The target is a bacterial BrnT family toxin.

Target sequence: MPDLRRSERLPWARPMLDNADAMEVLDWDFKEGDGIVKTYVWLKDFDYLMVLKKYPDGRRRLITSFWVEYQNTRRKLEKKYDRRIR

Starting nanobody, numbered sequentially like the target: QVQLQESGGGLVQAGGSLRLSCAASGRTIINYLVGWFRQAPGKEREFVAAINVIDGSTNYADSVKGRFTISRDNAKNTVYLQMNSLKPEDTAVYYCAAYDLLNYGNQEYYWGQGTQVTVSS

The predicted pose of the binder on its target:
Amino acid sequence: MPDLRRSERLPWARPMLDNADAMEVLDWDFKEGDGIVKTYVWLKDFDYLMVLKKYPDGRRRLITSFWVEYQNTRRKLEKKYDRRIR
Amino acid sequence: QVQLQESGGGLVQAGGSLRLSCAASGRTIINYLVGWFRQAPGKEREFVAAINVIDGSTNYADSVKGRFTISRDNAKNTVYLQMNSLKPEDTAVYYCAAYDLLNYGNQEYYWGQGTQVTVSS
């Protein structure tokens, strides 16, 4: 099983075999205007966002996390997702 | 690694109250996001409430704000949902779910088996 890193880059859906659908998670990297690369992890079912700093060696450090309460915040997140580093 | 067991469900008249418990075992949930979801027959699963166990902050679906309160007891490794002013529309199976905030890349979601809440008119 040589390349687990590709598996780690897939969407973070975890299927529930019981009475629930898989949890919807969007994660992506995004280069901000200041050049810093951040990783966004959006737990959409909880409507919770984590933002991490991504270092050149691939390590990540949590910067902030918060509840996504407002529709304008959701729209901004969707725009960043559309322009994510692929 | 984490097992979640819900309890506290039952039959209650409209206007009544219930307290659901989500007891975790295997590992402490002090660094977890824990939430309640519900699913009524023939409907999609919906979010009810969640708590960030690290800082105690909470989030609620609009349909339950002011009536439901989520809380934690770290000593008991347990999260509660206090449900007041219950309505027939609250009838559903309630599921507890947990996500490890400090291990985001592991995608370890944990779900309980569910507890039935039935609110009669």

All structures and binding effects here are computed estimates, and confirming them would take experiments.

The first mutant makes two swaps in the binder's CDR3, Q107->K and Y109->F. Q107 touches target W12 and forms a backbone hydrogen bond with R14, while Y109 lies against target R14, M23 and V25. The pair is predicted to improve binding and becomes the current lead. K107 meets target V25 and forms a salt bridge with D27, and F109 rests among target M23, V25 and F46. Charge pairing and a better hydrophobic match may both contribute.

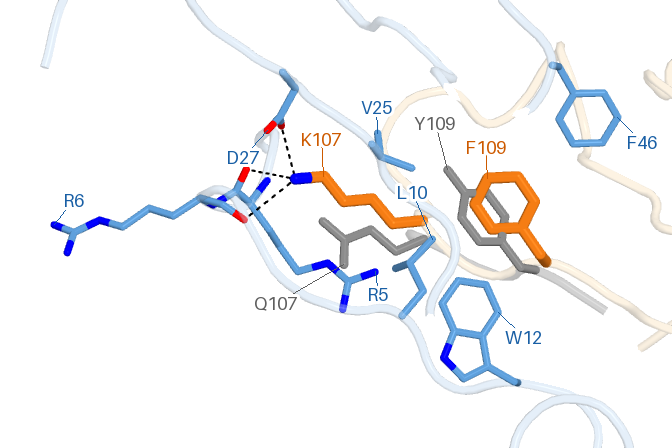
Q107->K and Y109->F near target V25, D27 and F46, with old side chains gray, new ones orange and target residues blue. These views use one predicted model apiece and draw its polar contacts as dashes; the text goes by what most predictions agree on, which may be fewer bonds.

K107->R and F109->I revisit that salt bridge and hydrophobic contact. The mutant ranks level with the current lead, which stays. Although the binder repositions, arginine preserves the bridge to target D27, and isoleucine keeps V25 and F46 while losing M23. Either positive side chain seems adequate at 107.

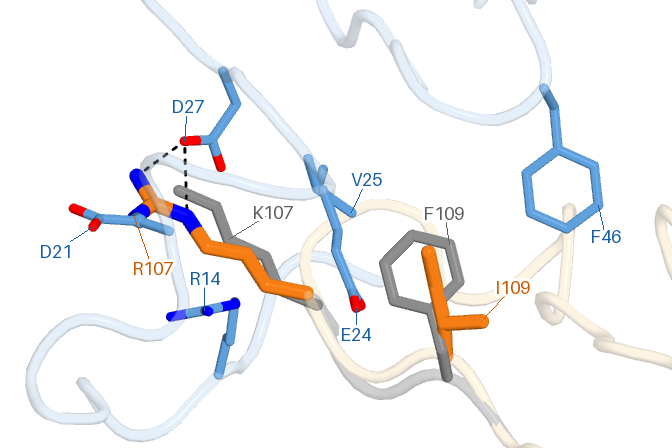
K107->R and F109->I near target V25, D27 and F46, with the old binder overlaid on the new pose.

In CDR2, I51->F and N59->F replace residues that respectively graze and rest against target W67. This mutant is far less likely to bind, by the model, and is set aside. No reliable binding arrangement emerges, so contacts cannot explain the result, though two added rings might crowd the loop.

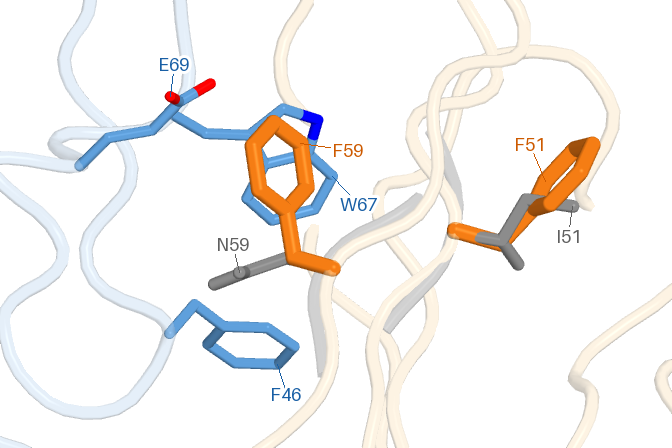
I51->F and N59->F overlaid on the earlier pose, near target F46, W67 and E69.

N52->D changes a CDR2 residue that hydrogen-bonds to target Y48, while F109->W enlarges the ring lying against target M23, V25 and F46. The combination ranks lower and is dropped. D52 keeps the hydrogen bond, but the binder moves and W109 retains only M23. Tryptophan may be too bulky here, although the new charge at 52 could also matter.

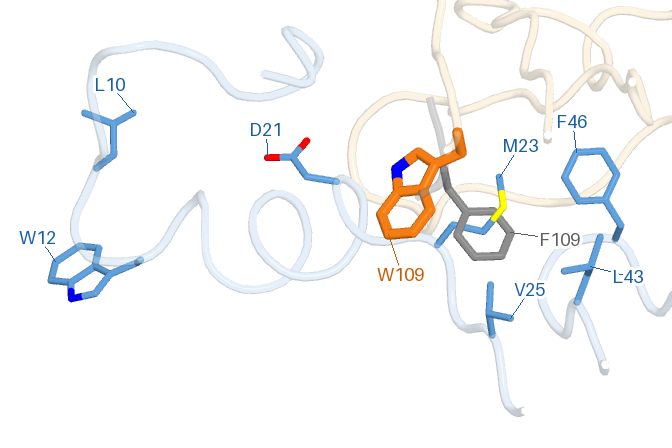
F109->W near target M23, V25 and F46.

F109->W next accompanies Y104->R, which replaces a CDR3 ring touching target M50 and L52. These swaps are computed to be unfavorable and are not kept. R104 maintains both contacts, whereas W109 again holds only M23. The binder shifts, and its framework residues F37 and W111 lose target M23. The repeated pattern casts suspicion on W109 without clearing arginine.

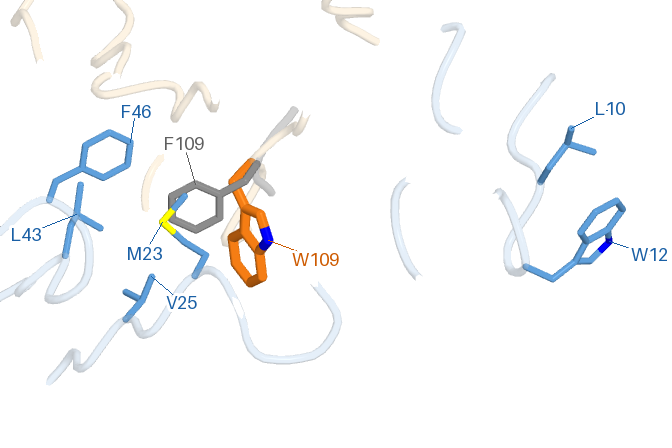
F109->W beside target M23, V25, L43 and F46.

Another mutant combines Y104->Q, at the same M50 and L52 contact, with L33->M in CDR1, where leucine nestles against target F46, Y48 and W67. It is predicted to impair binding, so the current lead stands. M33 keeps those three partners and adds target L43, but Q104 only brushes L52. Losing a broad ring beside hydrophobic residues is the likelier cost.

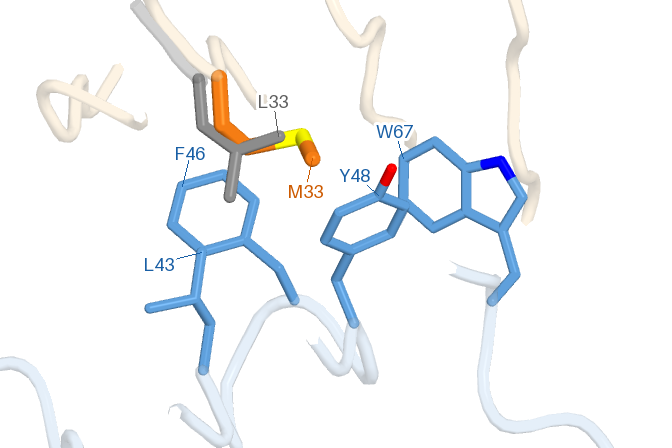
L33->M among target L43, F46, Y48 and W67.

S57->R and T58->S alter neighbors in CDR2, of which S57 hydrogen-bonds to target W67 and T58 hardly reaches it. Predicted binding is essentially unchanged, and neither swap is adopted. R57 lies along W67 and hydrogen-bonds to target Y48 and the S65 backbone, while S58 remains marginal. Lost contacts elsewhere, including binder F109 with target F46, may offset the gains.

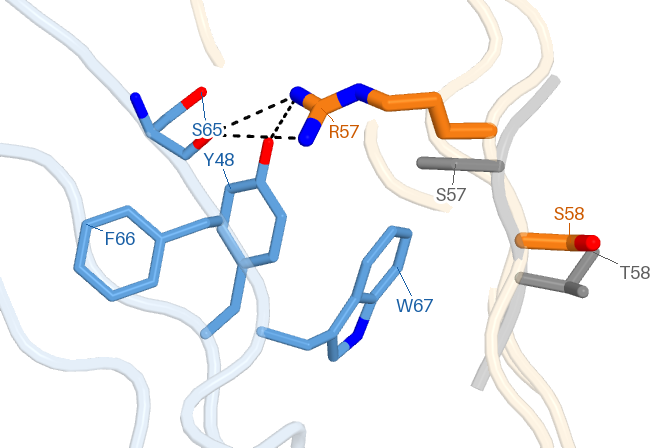
S57->R and T58->S near target Y48, S65 and W67.

Y99->F and Y104->W exchange CDR3 rings, the first touching target L43 and the second M50 and L52. This mutant ranks higher and takes over as the current lead. F99 adds target V25, and W104 spreads across target D27, T39, V41, M50 and R60. Binder N59 also gains a hydrogen bond to the target F46 backbone. Fuller coverage of the target's strands plausibly explains the gain, though the two swaps' shares are unknown.

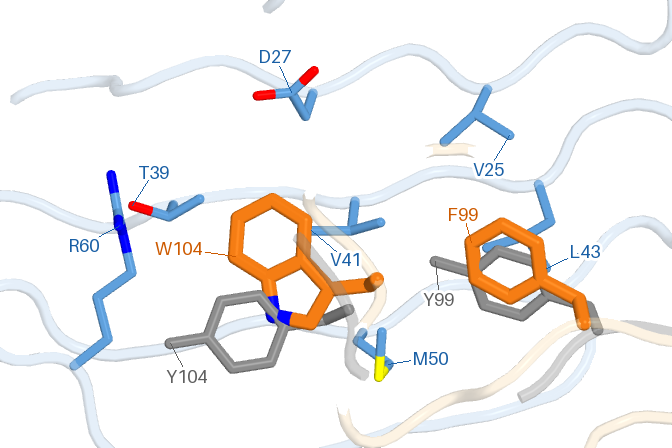
Y99->F and Y104->W near target V25, T39, V41, L43 and M50.

G35->L adds a side chain where CDR1 just skims target F46, and N52->S shortens the hydrogen-bond partner of target Y48. The result is computed to be strongly unfavorable, and both are discarded. L35 reaches F46 and S52 still bonds to Y48, but the binder is displaced, with its L33 losing both of those target residues. Leucine may take up room that F46 needs.

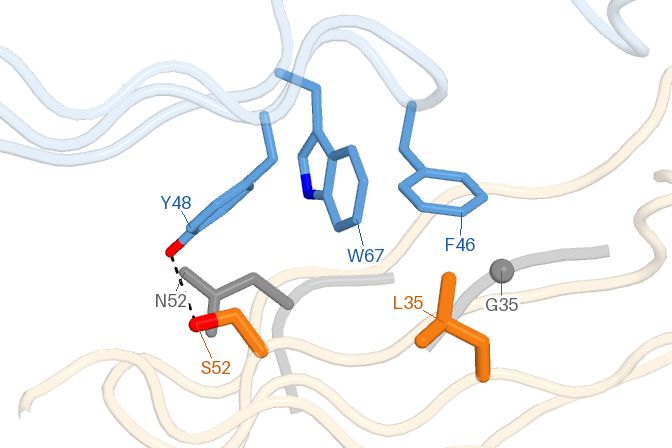
G35->L and N52->S near target F46, Y48 and W67.

G105->R and N106->T change CDR3 residues with no lasting target contact. The ranking hardly moves, leaving the current lead in place. T106 remains uninvolved, and R105 sits near target R60, a meeting of positive charges that brings no evident net penalty.

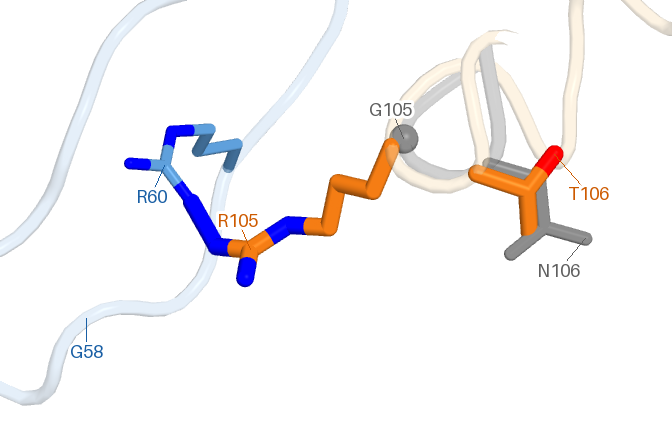
G105->R and N106->T near target G58 and R60.

G105->R is then paired with L33->V, shortening the side chain against target F46, Y48 and W67. The effect is computed to be neutral, and the pair is not retained. R105 again approaches target R60, while V33 loses Y48 but holds F46 and W67. A smaller hydrophobic residue apparently suffices.

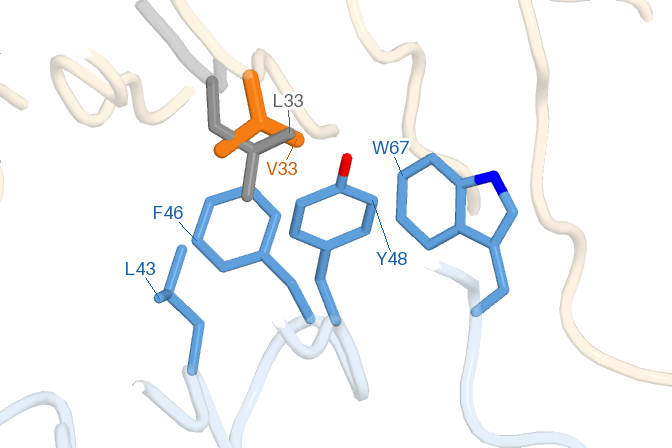
L33->V beside target F46, Y48 and W67.

N59->L replaces the residue that touches target W67 and bonds to the F46 backbone, while F109->L removes the ring against target M23, V25 and F46. The mutant is less likely to bind, by the model, and goes no further. L59 touches target W67 and E69, but its side chain cannot hydrogen-bond, and L109 loses V25. Either loss could be responsible.

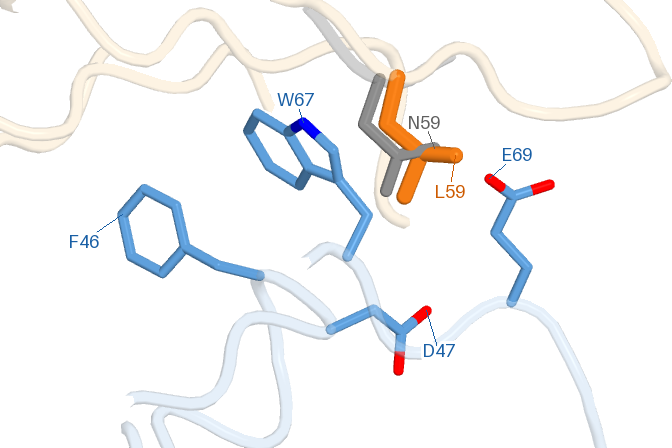
N59->L near target F46, W67 and E69.

Within CDR1, Y32->F alters a residue without steady target contact, and L33->V again trims the partner of target F46, Y48 and W67. The mutant ranks alongside the current lead without replacing it. F32 stays clear of the target and V33 again gives up only Y48, suggesting that this particular contact is dispensable.

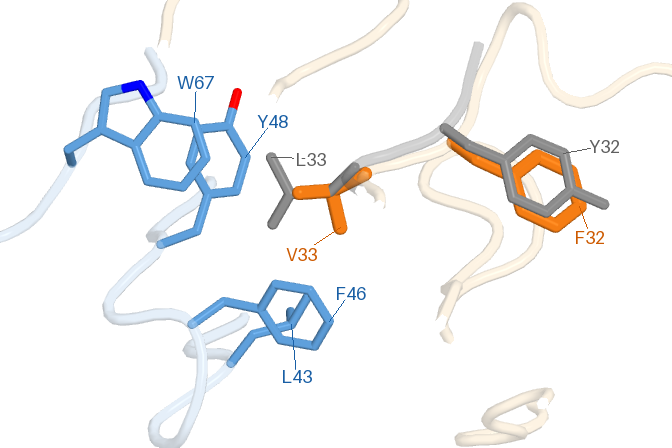
Y32->F and L33->V near target F46, Y48 and W67.

I54->G in CDR2 joins G105->R, both at positions lacking a persistent target contact. Together they are predicted to improve binding, and this mutant becomes the current lead. G54 gains no partner and R105 lies near target R60 as before, so contacts do not explain the gain. Since both earlier R105 mutants are neutral, the glycine may matter more, perhaps by relaxing the loop, but it is never tested alone.

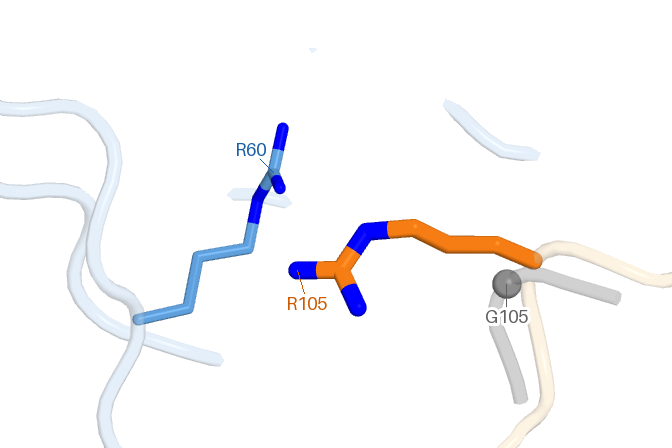
G105->R beside target R60.

L33->Y and G35->A enlarge two CDR1 residues, one against target F46, Y48 and W67, the other at the edge of F46. The mutant ranks far lower and is rejected. The binder settles differently, with Y33 meeting target M50 and L62 and hydrogen-bonding to S65, while A35 has no steady partner. Binder A50 loses target F46 and W67. Added bulk probably disrupts the fit around these aromatic residues.

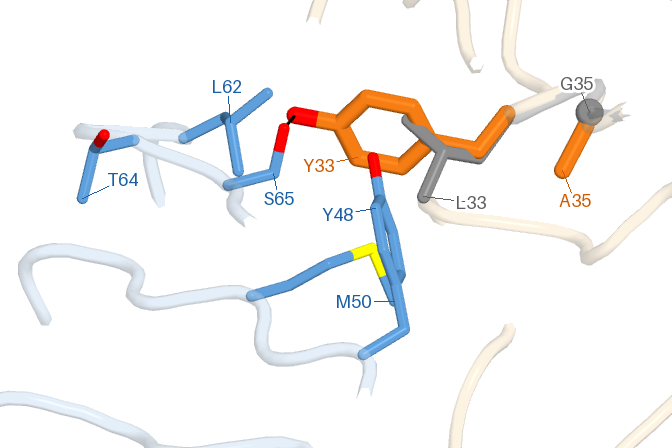
L33->Y and G35->A near target M50, L62 and S65, with the old binder overlaid on the new pose.

S57->W replaces a hydrogen-bond partner of target W67, and F109->L again alters the contact with target M23, V25 and F46. Predicted binding is impaired, so the current lead remains. W57 lies against target F66 and W67 without the hydrogen bond, and L109 again misses V25. The binder also shifts, breaking the bond from its N59 to the target F46 backbone. New aromatic contact seemingly cannot repay these losses.

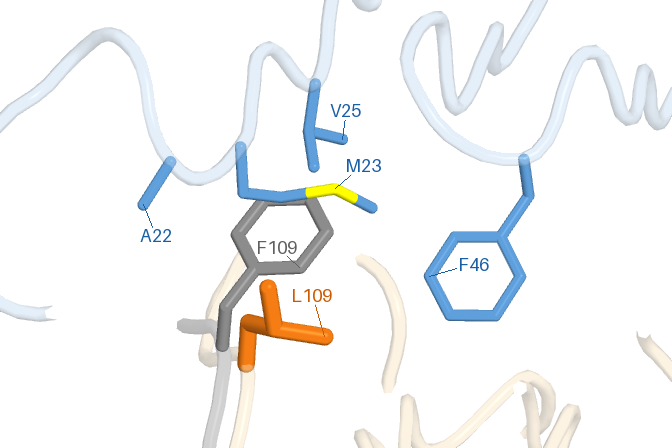
F109->L near target M23, V25 and F46.

L33->S makes the partner of target F46, Y48 and W67 small and polar, while S57->L makes the residue bonded to W67 hydrophobic. The model finds this mutant much less likely to bind, and it is not carried forward. It yields no dependable complex to inspect, but losing both hydrophobic cover and a hydrogen bond around W67 is a plausible cause.

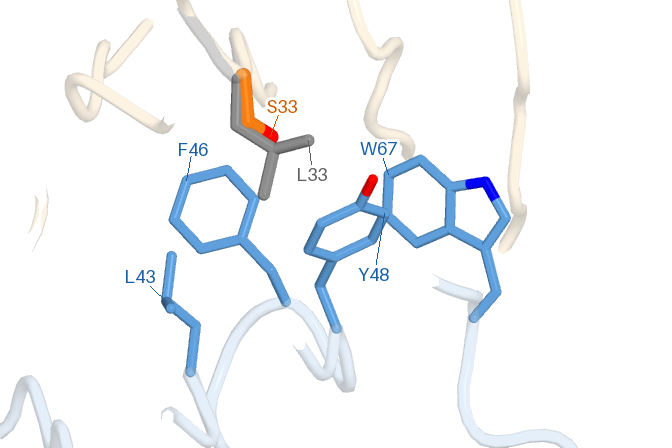
L33->S overlaid on the earlier pose, near target F46, Y48 and W67.

The best design overall carries I54->G, Y99->F, Y104->W, G105->R, K at 107 from Q107->K, and Y109->F. It ranks far higher than the starting nanobody, and its interface is predicted with confidence.

Final sequence: QVQLQESGGGLVQAGGSLRLSCAASGRTIINYLVGWFRQAPGKEREFVAAINVGDGSTNYADSVKGRFTISRDNAKNTVYLQMNSLKPEDTAVYYCAAFDLLNWRNKEFYWGQGTQVTVSS

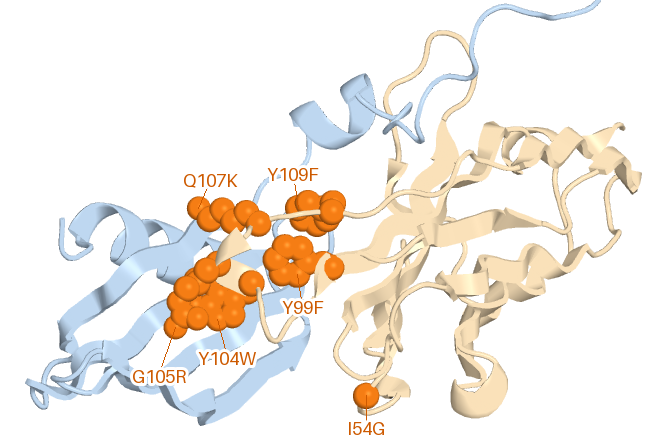
The whole final complex, with the target pale blue, the binder pale orange and side chains that differ from the start as orange spheres.

The predictions favor a close fit around target F46, Y48 and W67. That means a modest hydrophobic residue, leucine or valine, at binder position 33, glycine at 35, and support from F37, F47 and A50. They also favor keeping hydrogen-bonding side chains at 52, 57 and 59, with asparagine, serine and asparagine in the best design. In CDR3 they favor F99 against target V25 and L43, L101 against Y48 and M50, a broad W104 across T39, V41 and M50, and a positive residue at 107 for D27. Position 109 appears to need a hydrophobic side chain that reaches target V25, as phenylalanine and isoleucine do.

The predictions argue against tryptophan or leucine at 109, arginine or glutamine at 104, any enlargement at 35, tyrosine or serine at 33, and hydrophobic replacements at 57 or 59. Each of these warnings comes from paired swaps, so the blame on any single residue remains an inference.